# Designing a minibinder for an ABM domain-containing protein

The target is an ABM domain-containing protein from a Flavobacteriaceae bacterium.

Target sequence: MKKLLLLVFSYVLLSCSQTHSEKTNSSVEETQIINDKDNKDLIVLVEWSINEGSEVGLEEWSDAWAKMVIDSEPLTTGWRFFINEDRSRVTMYESYKTWEGLMHHDKRITEGDLKDRLPEVFARYKFEGVTVLGPVTDELKQFFVDLGFDKAMKDSNDQLIEFDYRTSIGGYTKK

Starting binder sequence: MKEEVTELYDEFDEAESEEELEDIEERVEELMEEVQEAMEESEDDSGAKAAYRALYNWAAFLLERVRARLRALRAQ

This is the structural model for those sequences.
């Protein structure tokens, strides 16, 4: 009786220990779970329509641009391109550790080493929308105003594109 | 025309006064009109038309940046 109970208890302890050890190791390896209330990450979604004839070489251009950005911007955490089924629209996904990463990237575009690359962008694309996700502050909005971005973006109907600012209402990110 | 847009970007980077920025604004607007005319005269689906469209959009982006800096200076 005692030996059988000890074996069952040992098996349960080993199972719990393996489960706790795996959960503990996984939790230690995954303890970088961040609640959005404490998350400073910023995501920008830029919606593009593709100019006629500009889908040629689109994947190569997109991969090269994304790699250049990721390799050269320490605060930029993701740069990704997604296309719809008929290949008429692209979503450009940008992610940053903080809004300072966004600020650094946009200053490269406006004042820095990327400003001479803008013709490549405008040859391929027309703006259709901009969504900003994360800890949106008045300072972030004013940064776009100071650059003139709030009035520089018009859709295919020549209508001013207002930035769509969205703050988190809940979420978790594993880092 | 690409060289002209590049020159206006360079002048914008160095501009410090309202008068300098107003001059740049006018010159960008004039260039955009010239590019738009050239674009409209180009054959549909031509490489020339696509190139003019890109230049127009690039100049329009500068124009709004010039106007933003003018608004900031005028608010001081």
């Amino acid at each position: 009786m005692k030996k059988l109970l000890l074996l069952v208890f040992s098996y349960v302890l080993l199972s719990c220990s393996q489960t706790h050890s795996e959960k503990t190791n996984s939790s230690v390896e995954e303890t970088q779970i961040i609640n959005d209330k404490d998350n400073k990450d910023l995501i920008v979604l830029v919606e593009w329509s593709i100019n006629e004839g500009s889908e040629v070489g689109l994947e190569e251009w997109s991969d090269a641009w994304a790699k250049m950005v990721i390799d050269s911007e320490p605060l930029t955490t993701g740069w990704r391109f997604f296309i719809n089924e008929d290949r008429s629209r692209v979503t450009m996904y940008e992610s940053y550790k903080t809004w300072e990463g966004l600020m650094h990237h946009d200053k490269r575009i406006t004042e820095g080493d990327l400003k001479d690359r803008l013709p490549e962008v405008f040859a391929r694309y027309k703006f259709e929308g901009v969504t900003v996700l994360g800890p949106v502050t008045d300072e972030l909005k004013q940064f776009f105003v100071d650059l003139g971005f709030d009035k520089a973006m018009k859709d295919s109907n020549d209508q001013l594109i207002e930035f769509d600012y969205r703050t988190s209402i809940g979420g978790y990110t594993k880092k | 025309m690409k060289e002209e847009v590049t020159e206006l970007y360079d002048e914008f980077d160095e501009a410090e006064s309202e008068e300098e920025l107003e001059d740049i604004e006018e010159r960008v607007e004039e260039l955009m009109e010239e590019v738009q005319e050239a674009m409209e005269e180009s054959e549909d689906d031509s490489g020339a038309k696509a190139a003019y469209r890109a230049l127009y959009n690039w100049a329009a982006f500068l124009l709004e940046r010039v106007r933003a800096r003018l608004r900031a200076l005028r608010a001081q």

All structures and binding changes described here are computed predictions, not laboratory measurements.

## Helices 1 and 2 and the loop before helix 3

The first variant swaps binder Glu40 to Asp and Asp44 to Gly, and is predicted to diminish binding. Neither original residue, in helix 2 and the following loop respectively, has a steady contact with the target, and the variant cannot be placed reliably. Asp favors helices less than Glu and Gly adds flexibility, so the cost may lie in the binder's own fold.

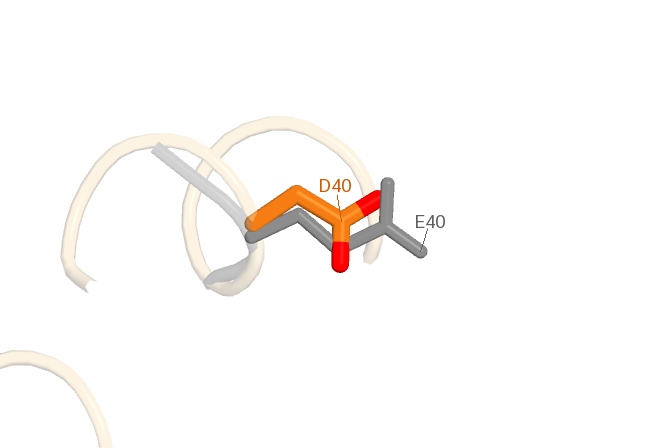
Binder Glu40 to Asp, laid onto the parent's pose, with no target residue near enough to draw; close-ups show old side chains in gray, new ones in orange and target residues in blue. The close-ups each come from a single predicted structure, whose polar contacts are dashed; some don't hold up in repeat predictions, and the text doesn't count them.

Swapping binder Lys2 to Phe, at the start of helix 1, is predicted to diminish binding sharply. Lys2 has no lasting contact to lose, and the Phe variant's position on the target is uncertain, so contacts do not explain the drop.

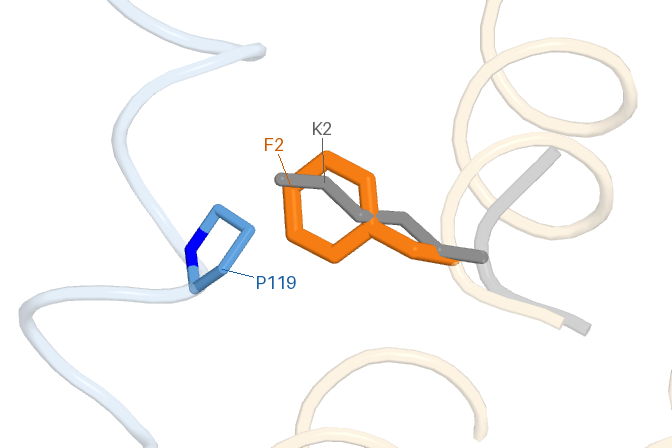
Binder Lys2 to Phe, with target Pro119.

## Helix 3 and the surface around target Phe122

With binder Ala50 to Arg, early in helix 3, the prediction is for diminished binding. Ala50 does not steadily engage the target, and the variant finds no dependable binding mode. A long, charged side chain may be hard to accommodate here. The starting design remains the parent sequence.

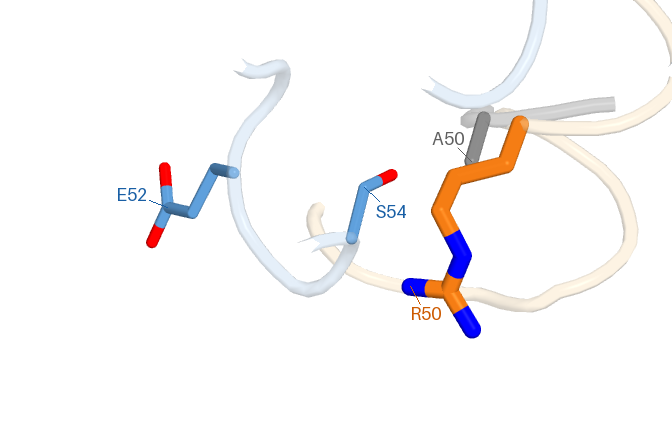
Binder Ala50 to Arg, with target Glu52 and Ser54.

Two helix 3 swaps, Ala54 to Gly and Trp58 to Thr, are together predicted to boost binding. Before, binder Ala54 rests against target Ala123, and Trp58 covers target Leu118, Pro119 and Phe122. Afterwards, Gly54 only grazes target Pro119, Phe122 and Ala123, while Thr58 keeps the contacts with Leu118 and Pro119.

Helix 1 also gains contacts: binder Thr6 hydrogen-bonds to target Asp116, and Tyr9 lies against target Lys115 and Leu118. Binder Asp45 no longer sits near the like-charged target Glu52, although binder Phe61 and Glu64 lose contact with target Ala152 and Lys151, respectively. Smaller side chains plausibly let both helices settle against the target. This variant becomes the parent sequence.

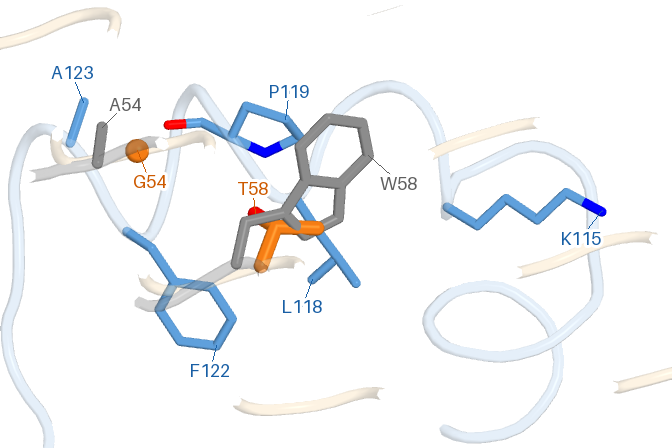
Binder Trp58 to Thr and Ala54 to Gly, with target Lys115, Leu118, Pro119, Phe122 and Ala123.

Reverting binder Gly54 to Ala, with Thr58 retained, is predicted to diminish binding greatly. Gly54 just brushes target Pro119, Phe122 and Ala123, and adding a methyl group leaves the complex poorly defined. The likely reading is that this arrangement has no room for a side chain there. Gly therefore matters alongside Thr58, even though it usually destabilizes a helix.

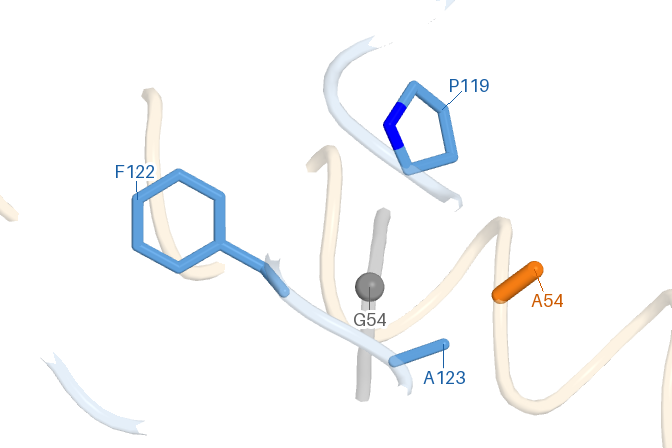
Binder Gly54 to Ala, with target Pro119, Phe122 and Ala123.

## Polar side chains along helix 3

A large loss of binding is predicted for binder Arg65 to Asn. Arg65 lies against target Thr110 and Leu147 and hydrogen-bonds to the Thr110 backbone. The Asn variant has no reliable placement. Asn is also polar, but probably lacks the reach to do both jobs.

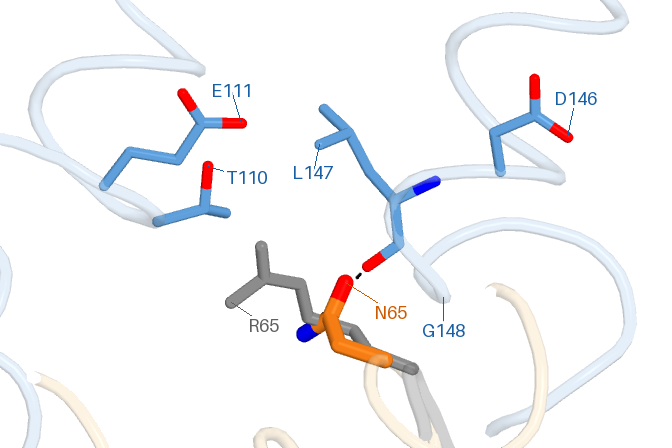
Binder Arg65 to Asn, with target Thr110, Glu111, Asp146, Leu147 and Gly148.

Binder Arg53 to Gln is predicted to diminish binding markedly. Arg53 leans on target Asn51 and hydrogen-bonds to target Ser54 and the backbones of Glu52 and Ala123. Gln keeps none of these contacts steadily, and binder Phe61 loses touch with target Gly148. Arginine's length and multiple hydrogen-bond donors appear to let it link a target loop to the neighboring helix.

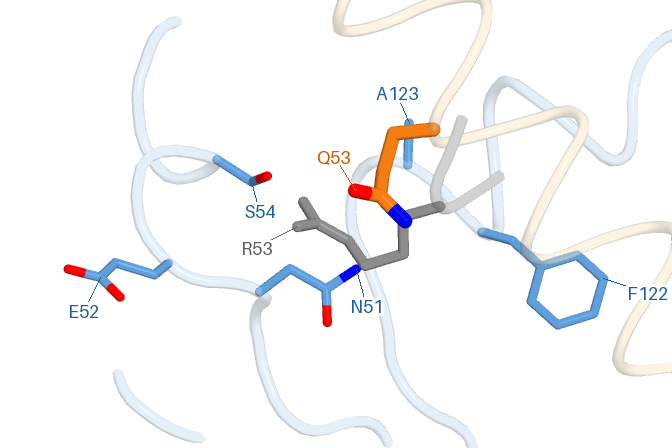
Binder Arg53 to Gln, with target Asn51, Glu52, Ser54, Phe122 and Ala123.

## Where helices 1 and 3 meet the target

For binder Lys2 to Ile, the prediction is a large boost in binding. Lys2 in the current parent sequence only skims target Asp116, whereas Ile2 sits against target Pro119. Binder Thr6 gains contact with target Lys115, and binder Phe61 trades target Thr110, Leu118 and Gly148 for Phe127 and Ala152.

A compact, branched hydrocarbon suits the nonpolar proline ring and may anchor the start of helix 1. Phe fared poorly here in the starting design, which suggests that shape matters as well as hydrophobicity. Ile2 joins Gly54 and Thr58 in the parent sequence.

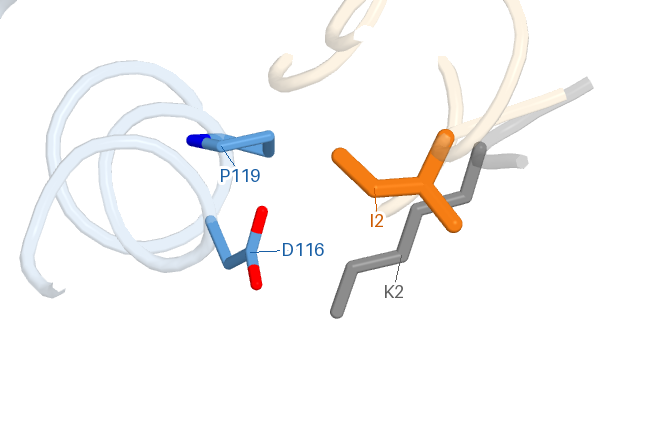
Binder Lys2 to Ile, with target Asp116 and Pro119.

Changing binder Asn57 to Val in helix 3 is predicted to diminish binding substantially. Both residues touch target Phe122, but only Asn can hydrogen-bond to its backbone through the side chain. Binder Arg53 also loses its bond to target Ser54, Thr6 leaves target Lys115, and Asp45 again approaches the like-charged target Glu52. Binder Asp13 exchanges its proximity to target Glu111 for a salt bridge with Lys115, apparently too little to compensate.

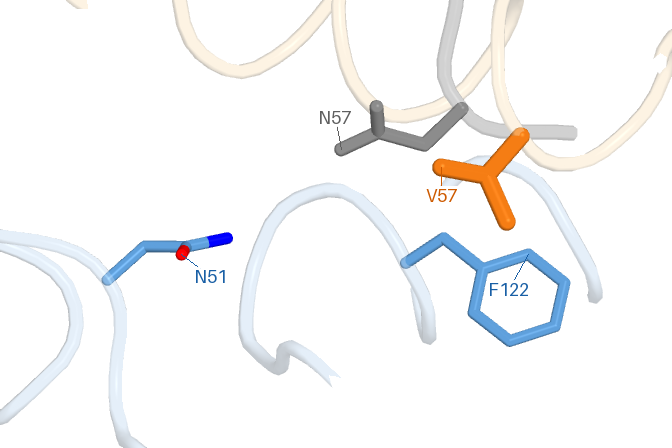
Binder Asn57 to Val, with target Asn51 and Phe122.

Pairing binder Asp13 to Val with Ala50 to Arg brings a steep predicted fall in binding. In helix 1, Val13 keeps the contact with target Glu111 while removing a like-charge pairing. Arg50, like Ala50, makes only glancing contact with target Ala123. Meanwhile, binder Phe61 loses target Phe127 and Ala152, and binder Glu64 also loses Ala152. These distant losses may account for the fall, but neither swap can be singled out.

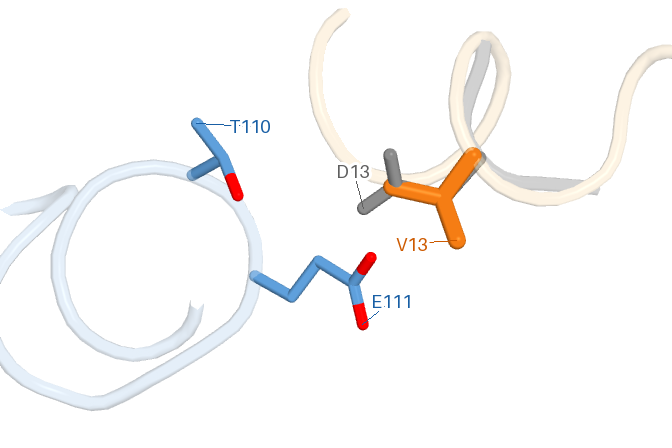
Binder Asp13 to Val, with target Thr110 and Glu111.

The variant combining binder Ile2 to Phe and Arg65 to Tyr is predicted to diminish binding severely. In the parent sequence, Ile2 meets target Pro119, while Arg65 runs along target Thr110, Gly148, Phe149 and Ala152 and hydrogen-bonds to the Leu147 backbone. With aromatic rings at both positions, no clear binding mode emerges. Either ring could be a poor fit.

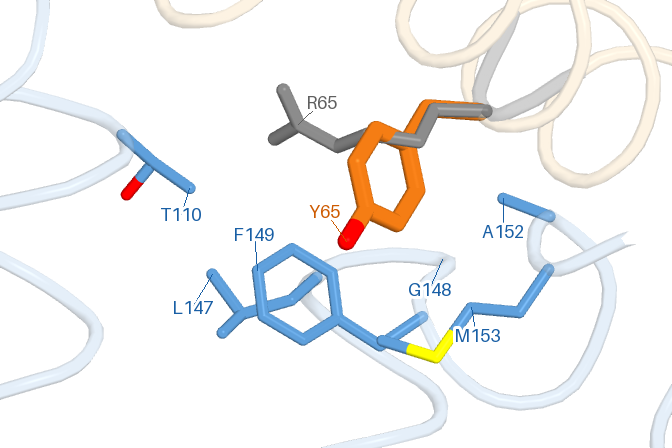
Binder Arg65 to Tyr, laid onto the parent's pose, with target Thr110, Leu147, Gly148, Phe149, Ala152 and Met153.

Binding is predicted to diminish strongly when binder Arg53 is swapped to Leu and Asn57 to Met. Leu53 merely brushes target Asn51 and Phe122, and Met57 keeps the contact with Phe122 without the backbone bond. Neither nonpolar side chain can replace the original hydrogen bonds, a likely cause of the decline. Binder Thr6 also loses target Lys115, and binder Arg69 its bond to the target Asp146 backbone.

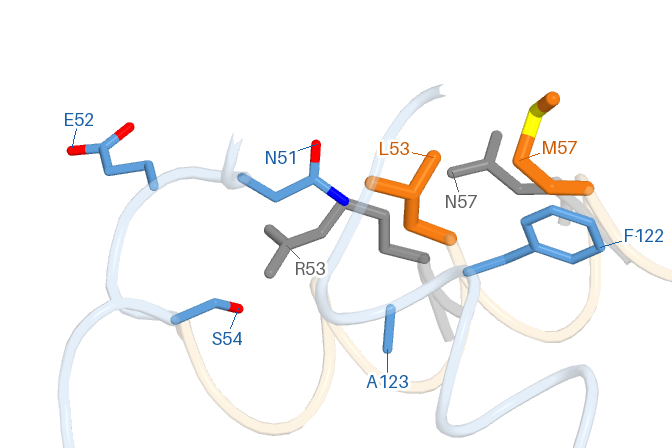
Binder Arg53 to Leu and Asn57 to Met, with target Asn51, Glu52, Ser54, Phe122 and Ala123.

## Helix 3 between target Phe122 and Lys154

Binder Glu64 to Ala is predicted to diminish binding considerably. Glu64 rests on target Ala152 and Lys154 and forms a salt bridge with the lysine. With Ala, the binder adopts a different pose, in which this residue only grazes target Asp146, Leu147 and Gly148. The charge pair may help hold helix 3 in position.

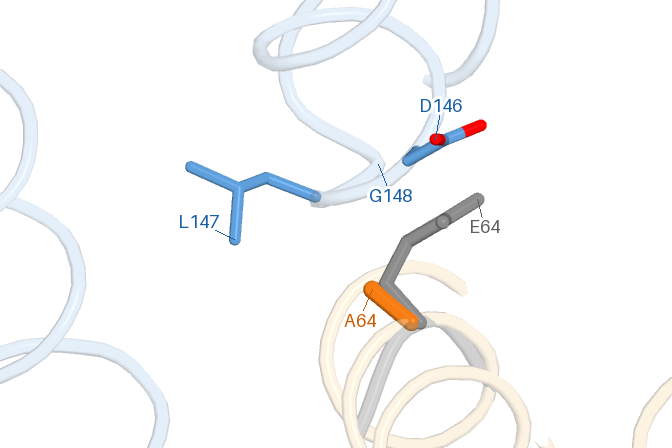
Binder Glu64 to Ala, with the parent laid onto the new pose and target Asp146, Leu147 and Gly148 drawn.

On its own, binder Arg65 to Tyr gives a major predicted drop in binding. The variant cannot be placed with confidence, so this swap is damaging even with Ile2 intact. Arg's long, flexible chain seems able to follow target Gly148, Phe149 and Ala152 while bonding to the Leu147 backbone, a role that neither rigid Tyr nor short Asn appears to fill.

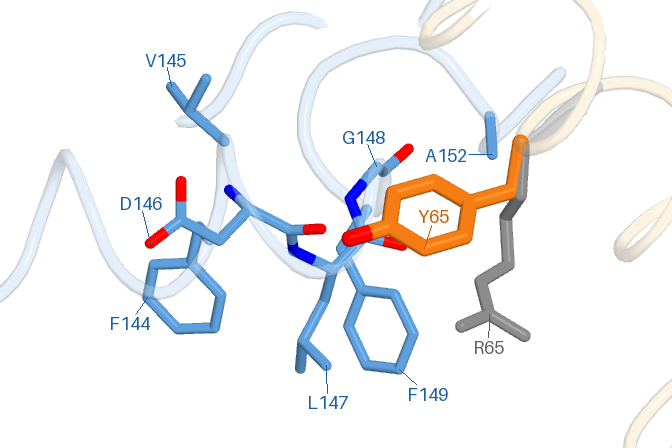
Binder Arg65 to Tyr, laid onto the parent's pose, with target Phe144, Val145, Asp146, Leu147, Gly148, Phe149 and Ala152.

Together, binder Asn57 to Val and Ala72 to Lys are predicted to diminish binding heavily. Near the end of helix 3, Ala72 has no steady partner, whereas Lys72 forms a salt bridge with target Asp146. Binder Asp13 also pairs with target Lys115. However, Val57 again lacks the bond to the target Phe122 backbone, and binder Ile2, Thr6 and Arg53 lose target Pro119, Lys115 and Ser54, respectively. The new charge pairs do not rescue a swap that already fares poorly alone.

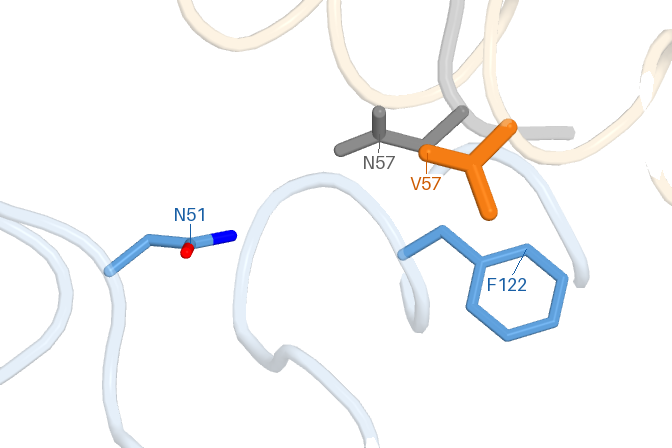
Binder Asn57 to Val, with target Asn51 and Phe122.

## What the target wants from a binder

The best design carries Lys2 to Ile, Ala54 to Gly and Trp58 to Thr. It has a confidently modelled interface and is predicted to bind much better than the starting design.

Final binder sequence: MIEEVTELYDEFDEAESEEELEDIEERVEELMEEVQEAMEESEDDSGAKAAYRGLYNTAAFLLERVRARLRALRAQ

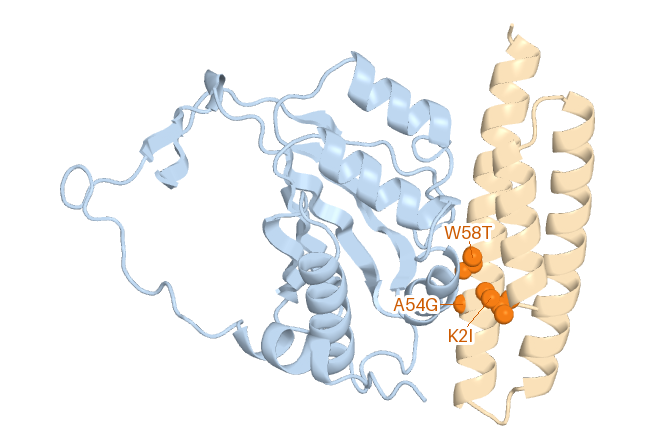
The final complex, with the target in pale blue, the binder in pale orange and side chains that differ from the start as orange spheres.

The predictions favor compact residues against the target helix bearing Pro119: Ile at binder position 2, and Gly54 combined with Thr58. In the model, binder Thr6, Tyr9 and Asp10 engage target Lys115, Asp116 and Leu118, while binder Phe61 fills a hydrophobic patch of target Phe122, Phe127, Phe149, Ala152 and Met153. These supporting positions were not varied.

Around that patch, the predictions favor polar side chains with the right reach: Arg53 for the target's Asn51 to Ser54 loop and Ala123 backbone, Asn57 for the Phe122 backbone, Glu64 for Lys154, and Arg65 for the Leu147 backbone. They argue against shortening these binder residues or making them nonpolar, and against Phe at position 2, Arg at 50, Ala at 54 beside Thr58, and Tyr at 65. An added salt bridge or a removed like-charge pairing is not expected to make up for disturbing these contacts.